Researcher: What surface does this minibinder cover?

Modeller: A mostly helical patch of a DUF222 domain-containing protein from Mycobacteriaceae, where hydrophobic side chains lie among arginines. All structures and binding outcomes here are computed, not measured.

Researcher: The target is: MSSSVLAAEVEVRPYDRLAVLFDELAELTGQRNAIDGRIVEIVAQIEREQLWGATGARSLGALVAWKTGCSPGNAETIAAVARRLDSFPRCAAGLREGRLSLDQLGVIAQRAGEGSDEHYAQLAGLSR

The starting binder is: SEEEEVARIISEAEEKLKSVEDPGIRAFIIAVIVIIAKKYGEEFIERAEKFIESLESEDDKEAYDEFKEEVDDEGVEELIKAFKSLQ

Co-folded model of the target and the binder:
Amino acid sequence: MSSSVLAAEVEVRPYDRLAVLFDELAELTGQRNAIDGRIVEIVAQIEREQLWGATGARSLGALVAWKTGCSPGNAETIAAVARRLDSFPRCAAGLREGRLSLDQLGVIAQRAGEGSDEHYAQLAGLSR
Amino acid sequence: SEEEEVARIISEAEEKLKSVEDPGIRAFIIAVIVIIAKKYGEEFIERAEKFIESLESEDDKEAYDEFKEEVDDEGVEELIKAFKSLQ
């Protein structure tokens, strides 16, 4: 005996409908983030093994844009995160598990300095 | 004022950090706090250090130390937008 209830007679408030849609968005976004995490891991491996030059690509970002079909901006974000993946292991795990987005990590990865000496020299030349 | 708005954003990050258990999201929020503190000076750096110590979490302290060494103080507006997207 089916226990299904015919829901056609129950009016659903807009917030209840949004809650269902937002749940699906969150699930799909988490899946997309996890896929981006795997893509970034592959790109990091390509960089680590110095393989991208064999393809004729002029940069890691150019390779990413070519192979994934994403915008140049997204490709540069992927490349930036990939280069620094080992520097931010907790954030990298968050992306792989779908809890952080590529864009969130990209903001941090694109802001990582080249080293503390350059950073401190820059601060010494600036006053607040 | 800008200083009041910065303090408000840091307060939001601190409160969010108390409610989040995921190590990746915690590390992201810590990065937000570090970068903003570096931008706005010693008062905020001291605040951030006291807050991180108050958490009594070695993992959080390690993340804070790594970000303090690895990140600079640029792109704060983009970082704030990324922080707010955490919901």
């Amino acid at each position: 005996m089916s226990s299904s209830v015919l829901a056609a007679e129950v009016e659903v408030r807009p917030y209840d409908r949004l809650a269902v849609l937002f749940d699906e968005l969150a699930e799909l976004t988490g899946q997309r983030n996890a896929i981006d995490g795997r893509i970034v891991e592959i790109v990091a491996q390509i960089e680590r093994e110095q393989l991208w030059g064999a393809t004729g690509a002029r940069s890691l970002g150019a390779l990413v844009a070519w192979k994934t079909g994403c915008s140049p901006g997204n490709a540069e974000t992927i490349a930036a995160v990939a280069r620094r993946l080992d520097s931010f292991p907790r954030c990298a795990a968050g992306l792989r598990e779908g809890r952080l987005s590529l864009d969130q990590l990209g903001v941090i990865a694109q802001r990582a300095g080249e080293g503390s000496d350059e950073h401190y020299a820059q601060l010494a030349g600036l006053s607040r | 004022s800008e200083e009041e708005e910065v303090a408000r954003i840091i307060s939001e990050a601190e409160e969010k950090l108390k409610s989040v258990e995921d190590p990746g999201i915690r590390a992201f929020i810590i990065a937000v706090i570090v970068i903003i503190a570096k931008k706005y000076g010693e008062e905020f750096i001291e605040r951030a250090e006291k807050f991180i110590e108050s958490l009594e979490s070695e993992d959080d302290k390690e993340a804070y130390d790594e970000f303090k060494e690895e990140v600079d103080d640029e792109g704060v507006e983009e970082l704030i937008k990324a922080f707010k997207s955490l919901q």

Would F28D+D59E+E70N make it hold on more firmly?

Modeller: No, far less firmly in the prediction. Binder Phe28, in helix 2, rests against target Leu100, Gln104 and Ile108, while binder Asp59 and Glu70 meet target Arg90 and Phe88 respectively. The variant cannot be placed reliably. Burying a charge at position 28 is a plausible cause, though not isolated.

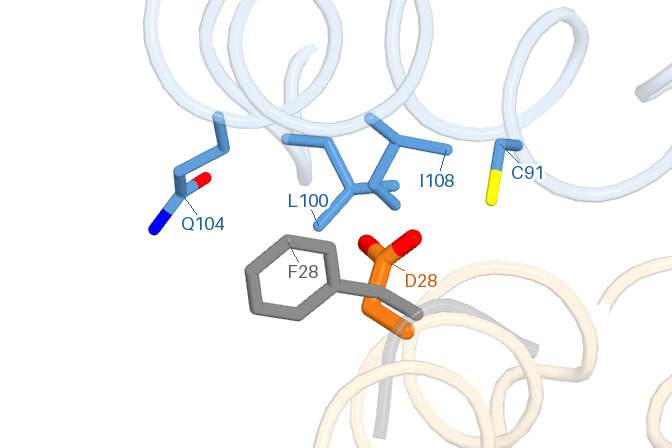
F28D on the earlier pose near target Leu100, Gln104 and Ile108, with the old side chain gray, the new orange and target residues blue. Each close-up shows one of several predicted models, with close polar atoms joined by dashes; the text follows the consensus of the predictions, so the two can differ.

Researcher: Would E69D+V71E mature affinity?

Modeller: Yes, predicted affinity rises greatly, making this the incumbent, the best design so far and the base for further edits. Binder Val71 had touched target Phe88, and neither new loop residue keeps a steady contact. However, binder Ile35, Asp72 and Gly75 gain packing, a salt bridge and a backbone hydrogen bond, respectively, with target Arg111. The benefit may come from the loop rearranging.

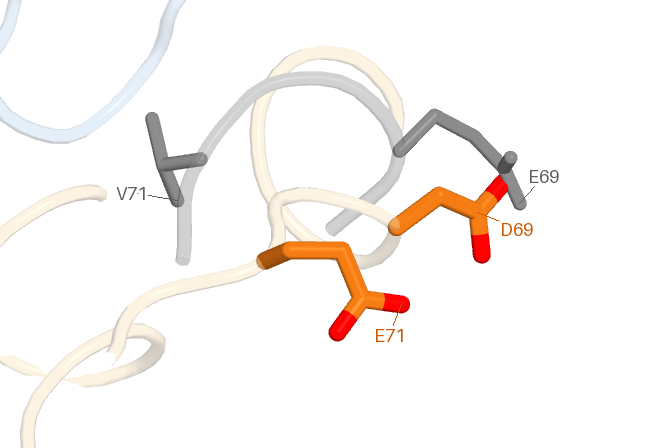
E69D+V71E, with the old binder laid onto the new pose and no target residue close enough to draw.

Researcher: Does E70D make it bind better?

Modeller: No, predicted binding stays about the same, so the incumbent stands. The shorter acid preserves the loop's salt bridge to target Arg84.

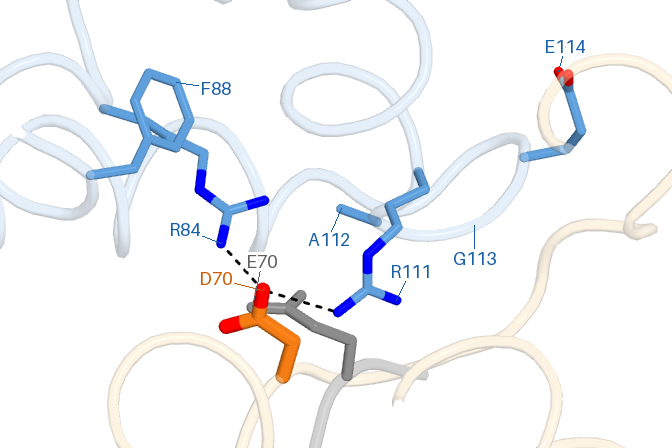
E70D near target Arg84, Phe88 and Arg111.

Researcher: How should I25V affect complex formation?

Modeller: It is predicted to favor it, and the edit is kept. In helix 2, valine touches target Arg99 and Leu100 just as isoleucine does. It remains hydrophobic and branched while being a carbon smaller, but the contacts don't explain the gain.

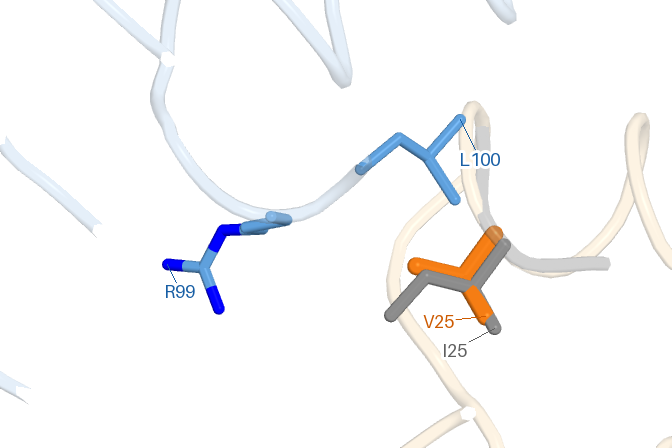
I25V beside target Arg99 and Leu100.

Researcher: I only have budget for improvements. Does F51L+E70D qualify?

Modeller: It doesn't; computed binding falls steeply. Binder Asp70 pairs with target Arg111 as well as Arg84, but binder Ala31 loses target Ile108 and binder Gly75 loses its hydrogen bond. Position 51, in helix 3, lacks steady target contact either way. Since E70D alone was neutral earlier, I suspect leucine disturbs the binder's own packing.

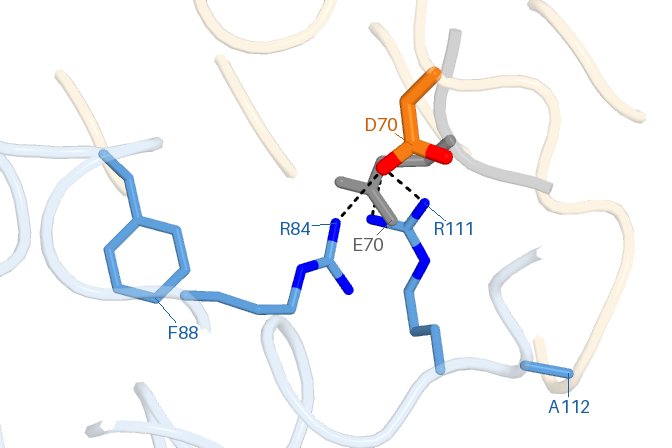
E70D among target Arg84, Phe88, Arg111 and Ala112.

Researcher: What would you expect from V25E+I30L+E62K?

Modeller: Expect much weaker binding, with no dependable placement. Binder Val25 gives way to a charge beside target Leu100, and binder Glu62, in helix 4, turns positive where it had paired with target Arg90. Either could hurt. Binder Ile30 has no stable contact to lose.

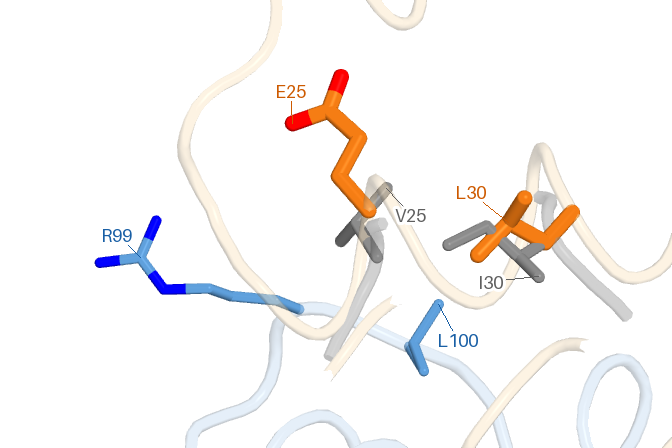
V25E+I30L on the earlier pose, near target Arg99 and Leu100.

Researcher: Would the binder grip more firmly with E66A+E71I+E78K?

Modeller: No, the modelled grip is far weaker. Binder Glu66, in helix 4, gives up its contact with target Pro89 and its salt bridge to Arg90. Binder Ile71 now leans on target Arg111, and position 78 still touches target Val107. Removing acids near these arginines probably costs attraction.

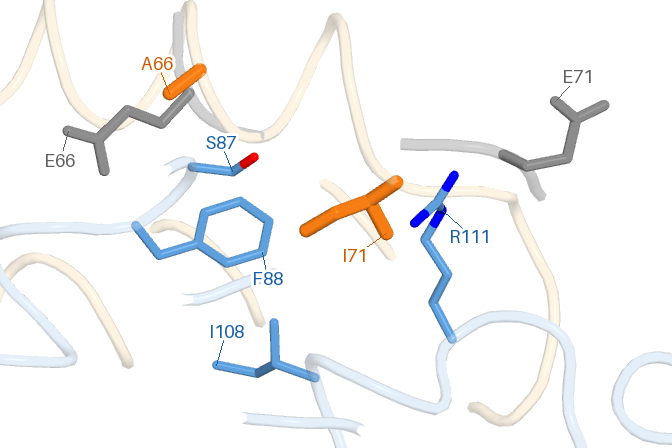
E66A+E71I near target Ser87, Phe88 and Arg111, with the old binder on the new pose.

Researcher: Is E62R+F67Y+E74N affinity-maturing?

Modeller: No, it severely erodes predicted affinity. Binder Arg62 puts a like charge beside target Arg90, replacing a salt bridge. Binder Tyr67 keeps target Phe88 but loses Ile108, and binder Asn74 lacks the backbone hydrogen bond that Glu74 makes to target Arg111. Any of these might contribute.

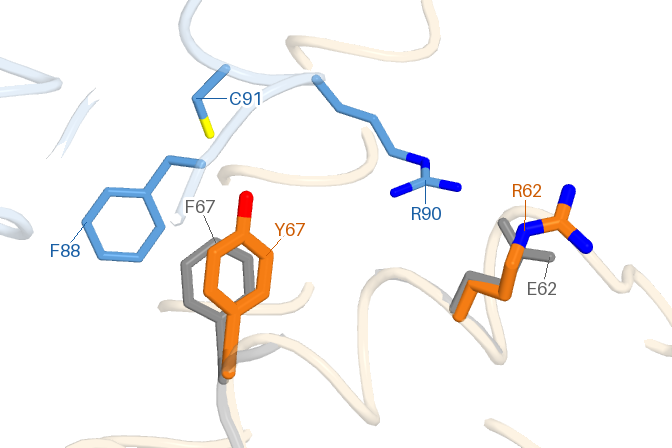
E62R+F67Y near target Phe88, Arg90 and Cys91, with the old binder on the new pose.

Researcher: Does D65E+E70D improve binding?

Modeller: No, computed binding is about level, and neither edit is kept. Binder position 65, in helix 4, has no lasting target contact with either acid. Position 70 trades its salt bridge with target Arg84 for contact with Arg111.

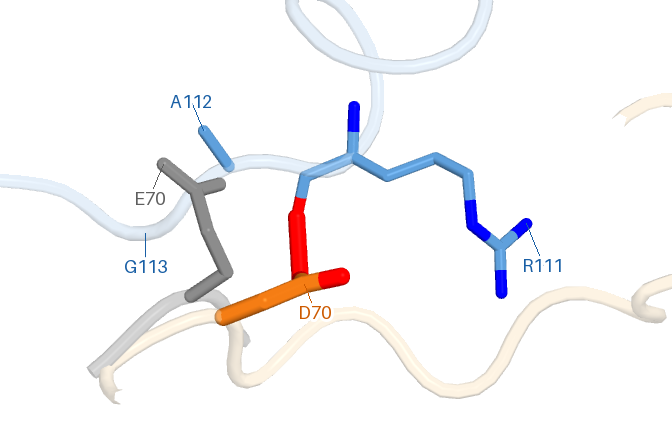
E70D near target Arg111, Ala112 and Gly113, with the old binder on the new pose.

Researcher: What is the prediction for complex formation with V25E+V32I?

Modeller: It is predicted to be disfavored. Binder Glu25 still reaches target Arg99 but loses Leu100, while position 32, also in helix 2, makes no steady contact before or after. That suggests position 25 needs a hydrophobic side chain, even beside an arginine.

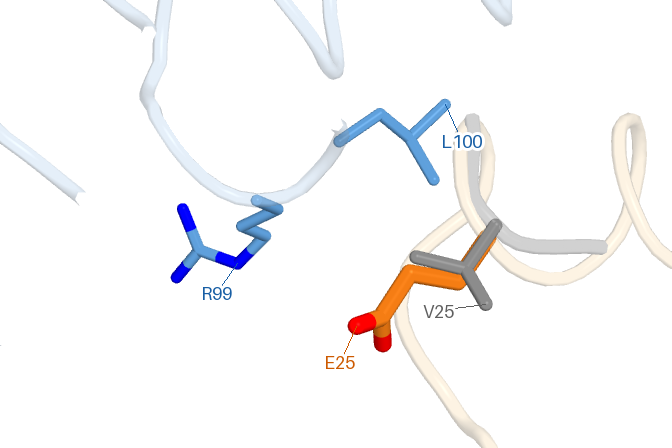
V25E beside target Arg99 and Leu100.

Researcher: Does F67M+L79F earn a place in my budget?

Modeller: It doesn't; predicted binding goes down. Binder Met67 holds target Phe88 but lets go of Ile108. In helix 5, binder Phe79 reaches beyond target Val107 to Ile108 and Arg111, yet binder Gly75 loses its hydrogen bond. The added bulk apparently fails to compensate.

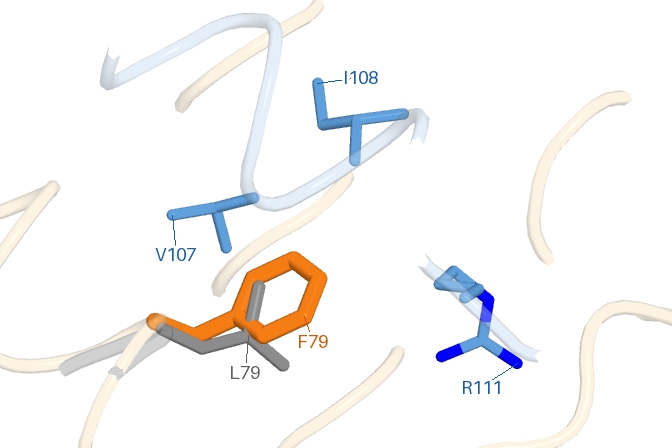
L79F against target Val107, Ile108 and Arg111.

Researcher: What should I expect of F28S+E66Q?

Modeller: Expect far weaker binding; no trustworthy bound arrangement emerges. Serine is probably too small and polar to replace binder Phe28 against target Leu100 and Ile108, and neutral glutamine cannot reproduce binder Glu66's salt bridge to target Arg90.

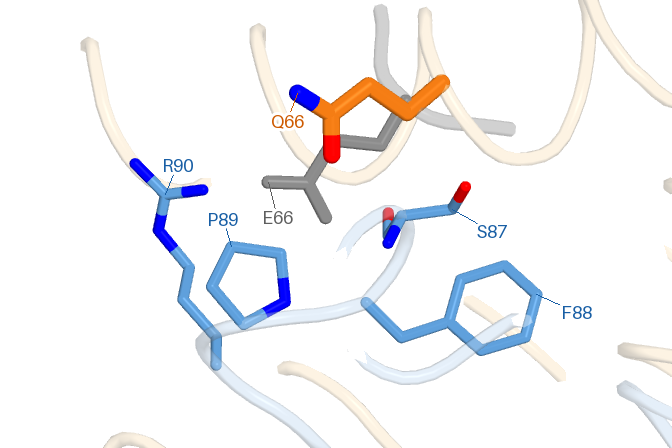
E66Q on the earlier pose, near target Pro89 and Arg90.

Researcher: Would V32I+I45E+E70D give a firmer hold?

Modeller: Yes, the predicted hold is firmer, and this becomes the incumbent. Binder Asp70 keeps the bridge to target Arg84 and adds contact with Ala112. Binder Phe67 gains target Cys91, and binder Glu78 pairs with target Arg111. Positions 32 and 45, the latter in helix 3, make no steady target contact and may act indirectly. No single edit can take the credit.

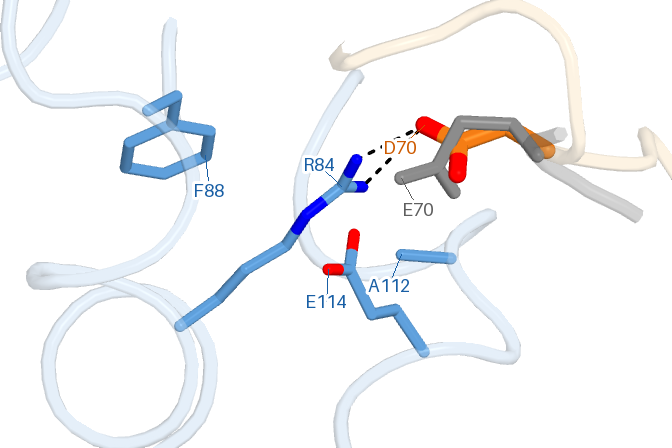
E70D near target Arg84, Phe88 and Ala112.

Researcher: Would S19E+G24D count as maturing affinity?

Modeller: No, modelled affinity drops sharply, and the binder's placement becomes uncertain. Binder Ser19, in helix 1, has no regular contact, but Gly24, in helix 2, grazes target Arg90, Cys91, Gly94 and Leu100. There may be no room for aspartate.

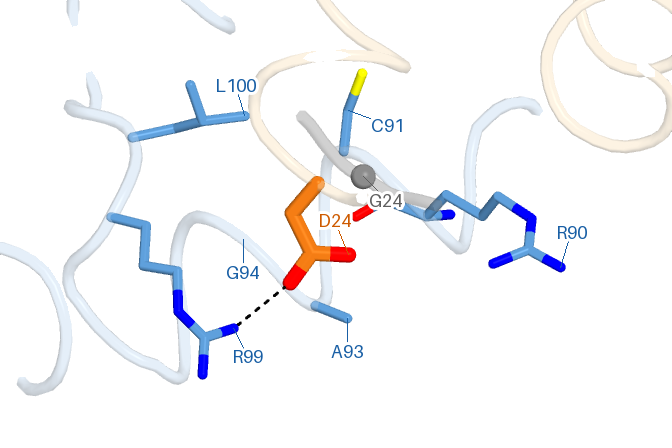
G24D near target Arg90, Cys91, Gly94 and Leu100.

Researcher: Does F28Y+D72E+E78R bind any better?

Modeller: No, it is predicted to bind much worse. Binder Tyr28 retains phenylalanine's contacts, but positions 72 and 78 both lose salt bridges to target Arg111. A new bridge from binder Asp70 to that arginine seems insufficient, and the tyrosine hydroxyl may carry its own cost.

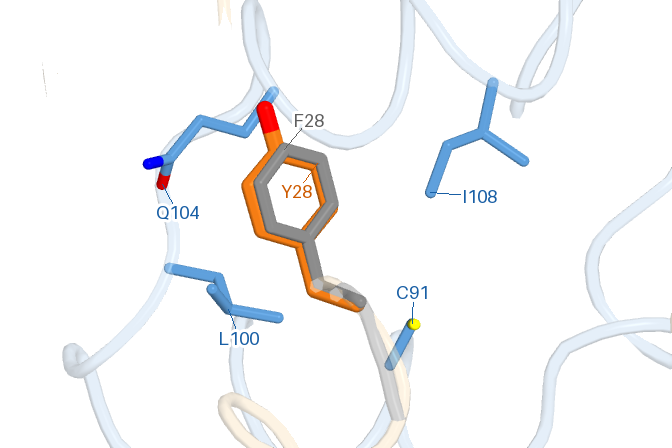
F28Y near target Leu100, Gln104 and Ile108, with the old binder on the new pose.

Researcher: How would D22I+D70Y+A82H affect complex formation?

Modeller: It is predicted to be strongly disfavored. Binder loop positions 22 and 70 lose salt bridges to target Arg99 and Arg84 respectively. Binder Tyr70 hydrogen-bonds to the backbone of target Ile108, and binder His82 touches target Val107 as alanine does. The binder shifts, perhaps through lost charge pairing and extra bulk.

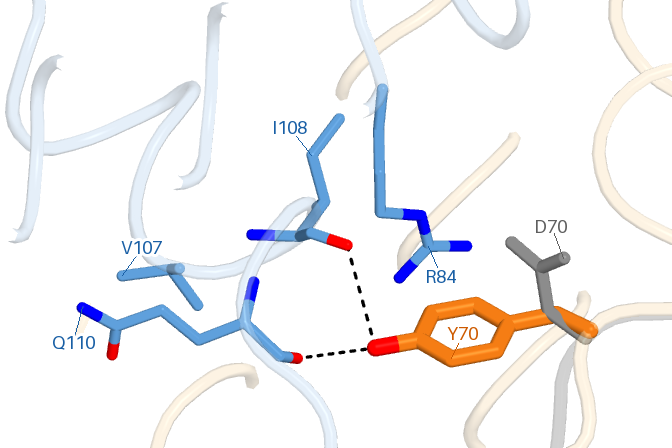
D70Y near target Arg84, Val107 and Ile108, with the old binder on the new pose.

Researcher: Which design is best overall?

Modeller: The one carrying I25V+V32I+I45E+E69D+E70D+V71E, predicted to bind far better than the start: SEEEEVARIISEAEEKLKSVEDPGVRAFIIAIIVIIAKKYGEEFEERAEKFIESLESEDDKEAYDEFKDDEDDEGVEELIKAFKSLQ

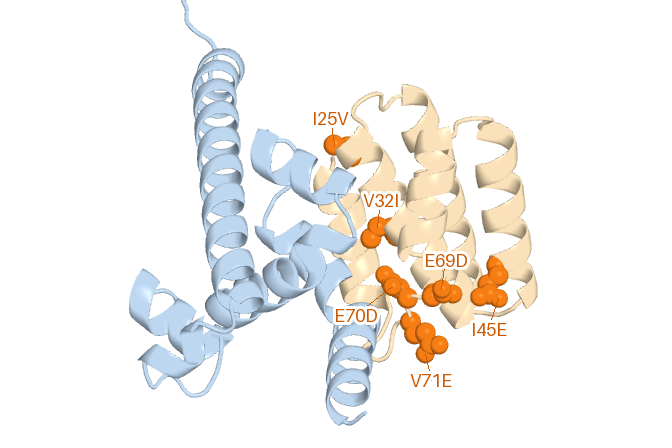
The final complex, with the target pale blue, the binder pale orange and side chains that differ from the start as orange spheres.

Researcher: So what does this target want from a binder?

Modeller: The predictions favor a hydrophobic center bordered by acids. Binder Val25, Phe28, Ala31 and Ile35 together cover target Leu100 and Ile108. Binder Phe67 meets target Phe88, Cys91 and Ile108, and binder Leu79 and Ala82 cover target Val107.

Around them, target Arg90 pairs with binder Asp59, Glu62 and Glu66, target Arg111 with binder Asp72 and Glu78, target Arg84 with binder Asp70, and target Arg99 with binder Asp22.

Most trials combine edits, so rules for single positions are inferences. Still, the predictions favor keeping phenylalanine at binder positions 28 and 67, valine at 25 and glycine at 24, with an acidic loop that lets Gly75 hydrogen-bond to target Arg111. They argue against putting charge into the hydrophobic center, and against neutralizing or reversing the acids that face the target's arginines.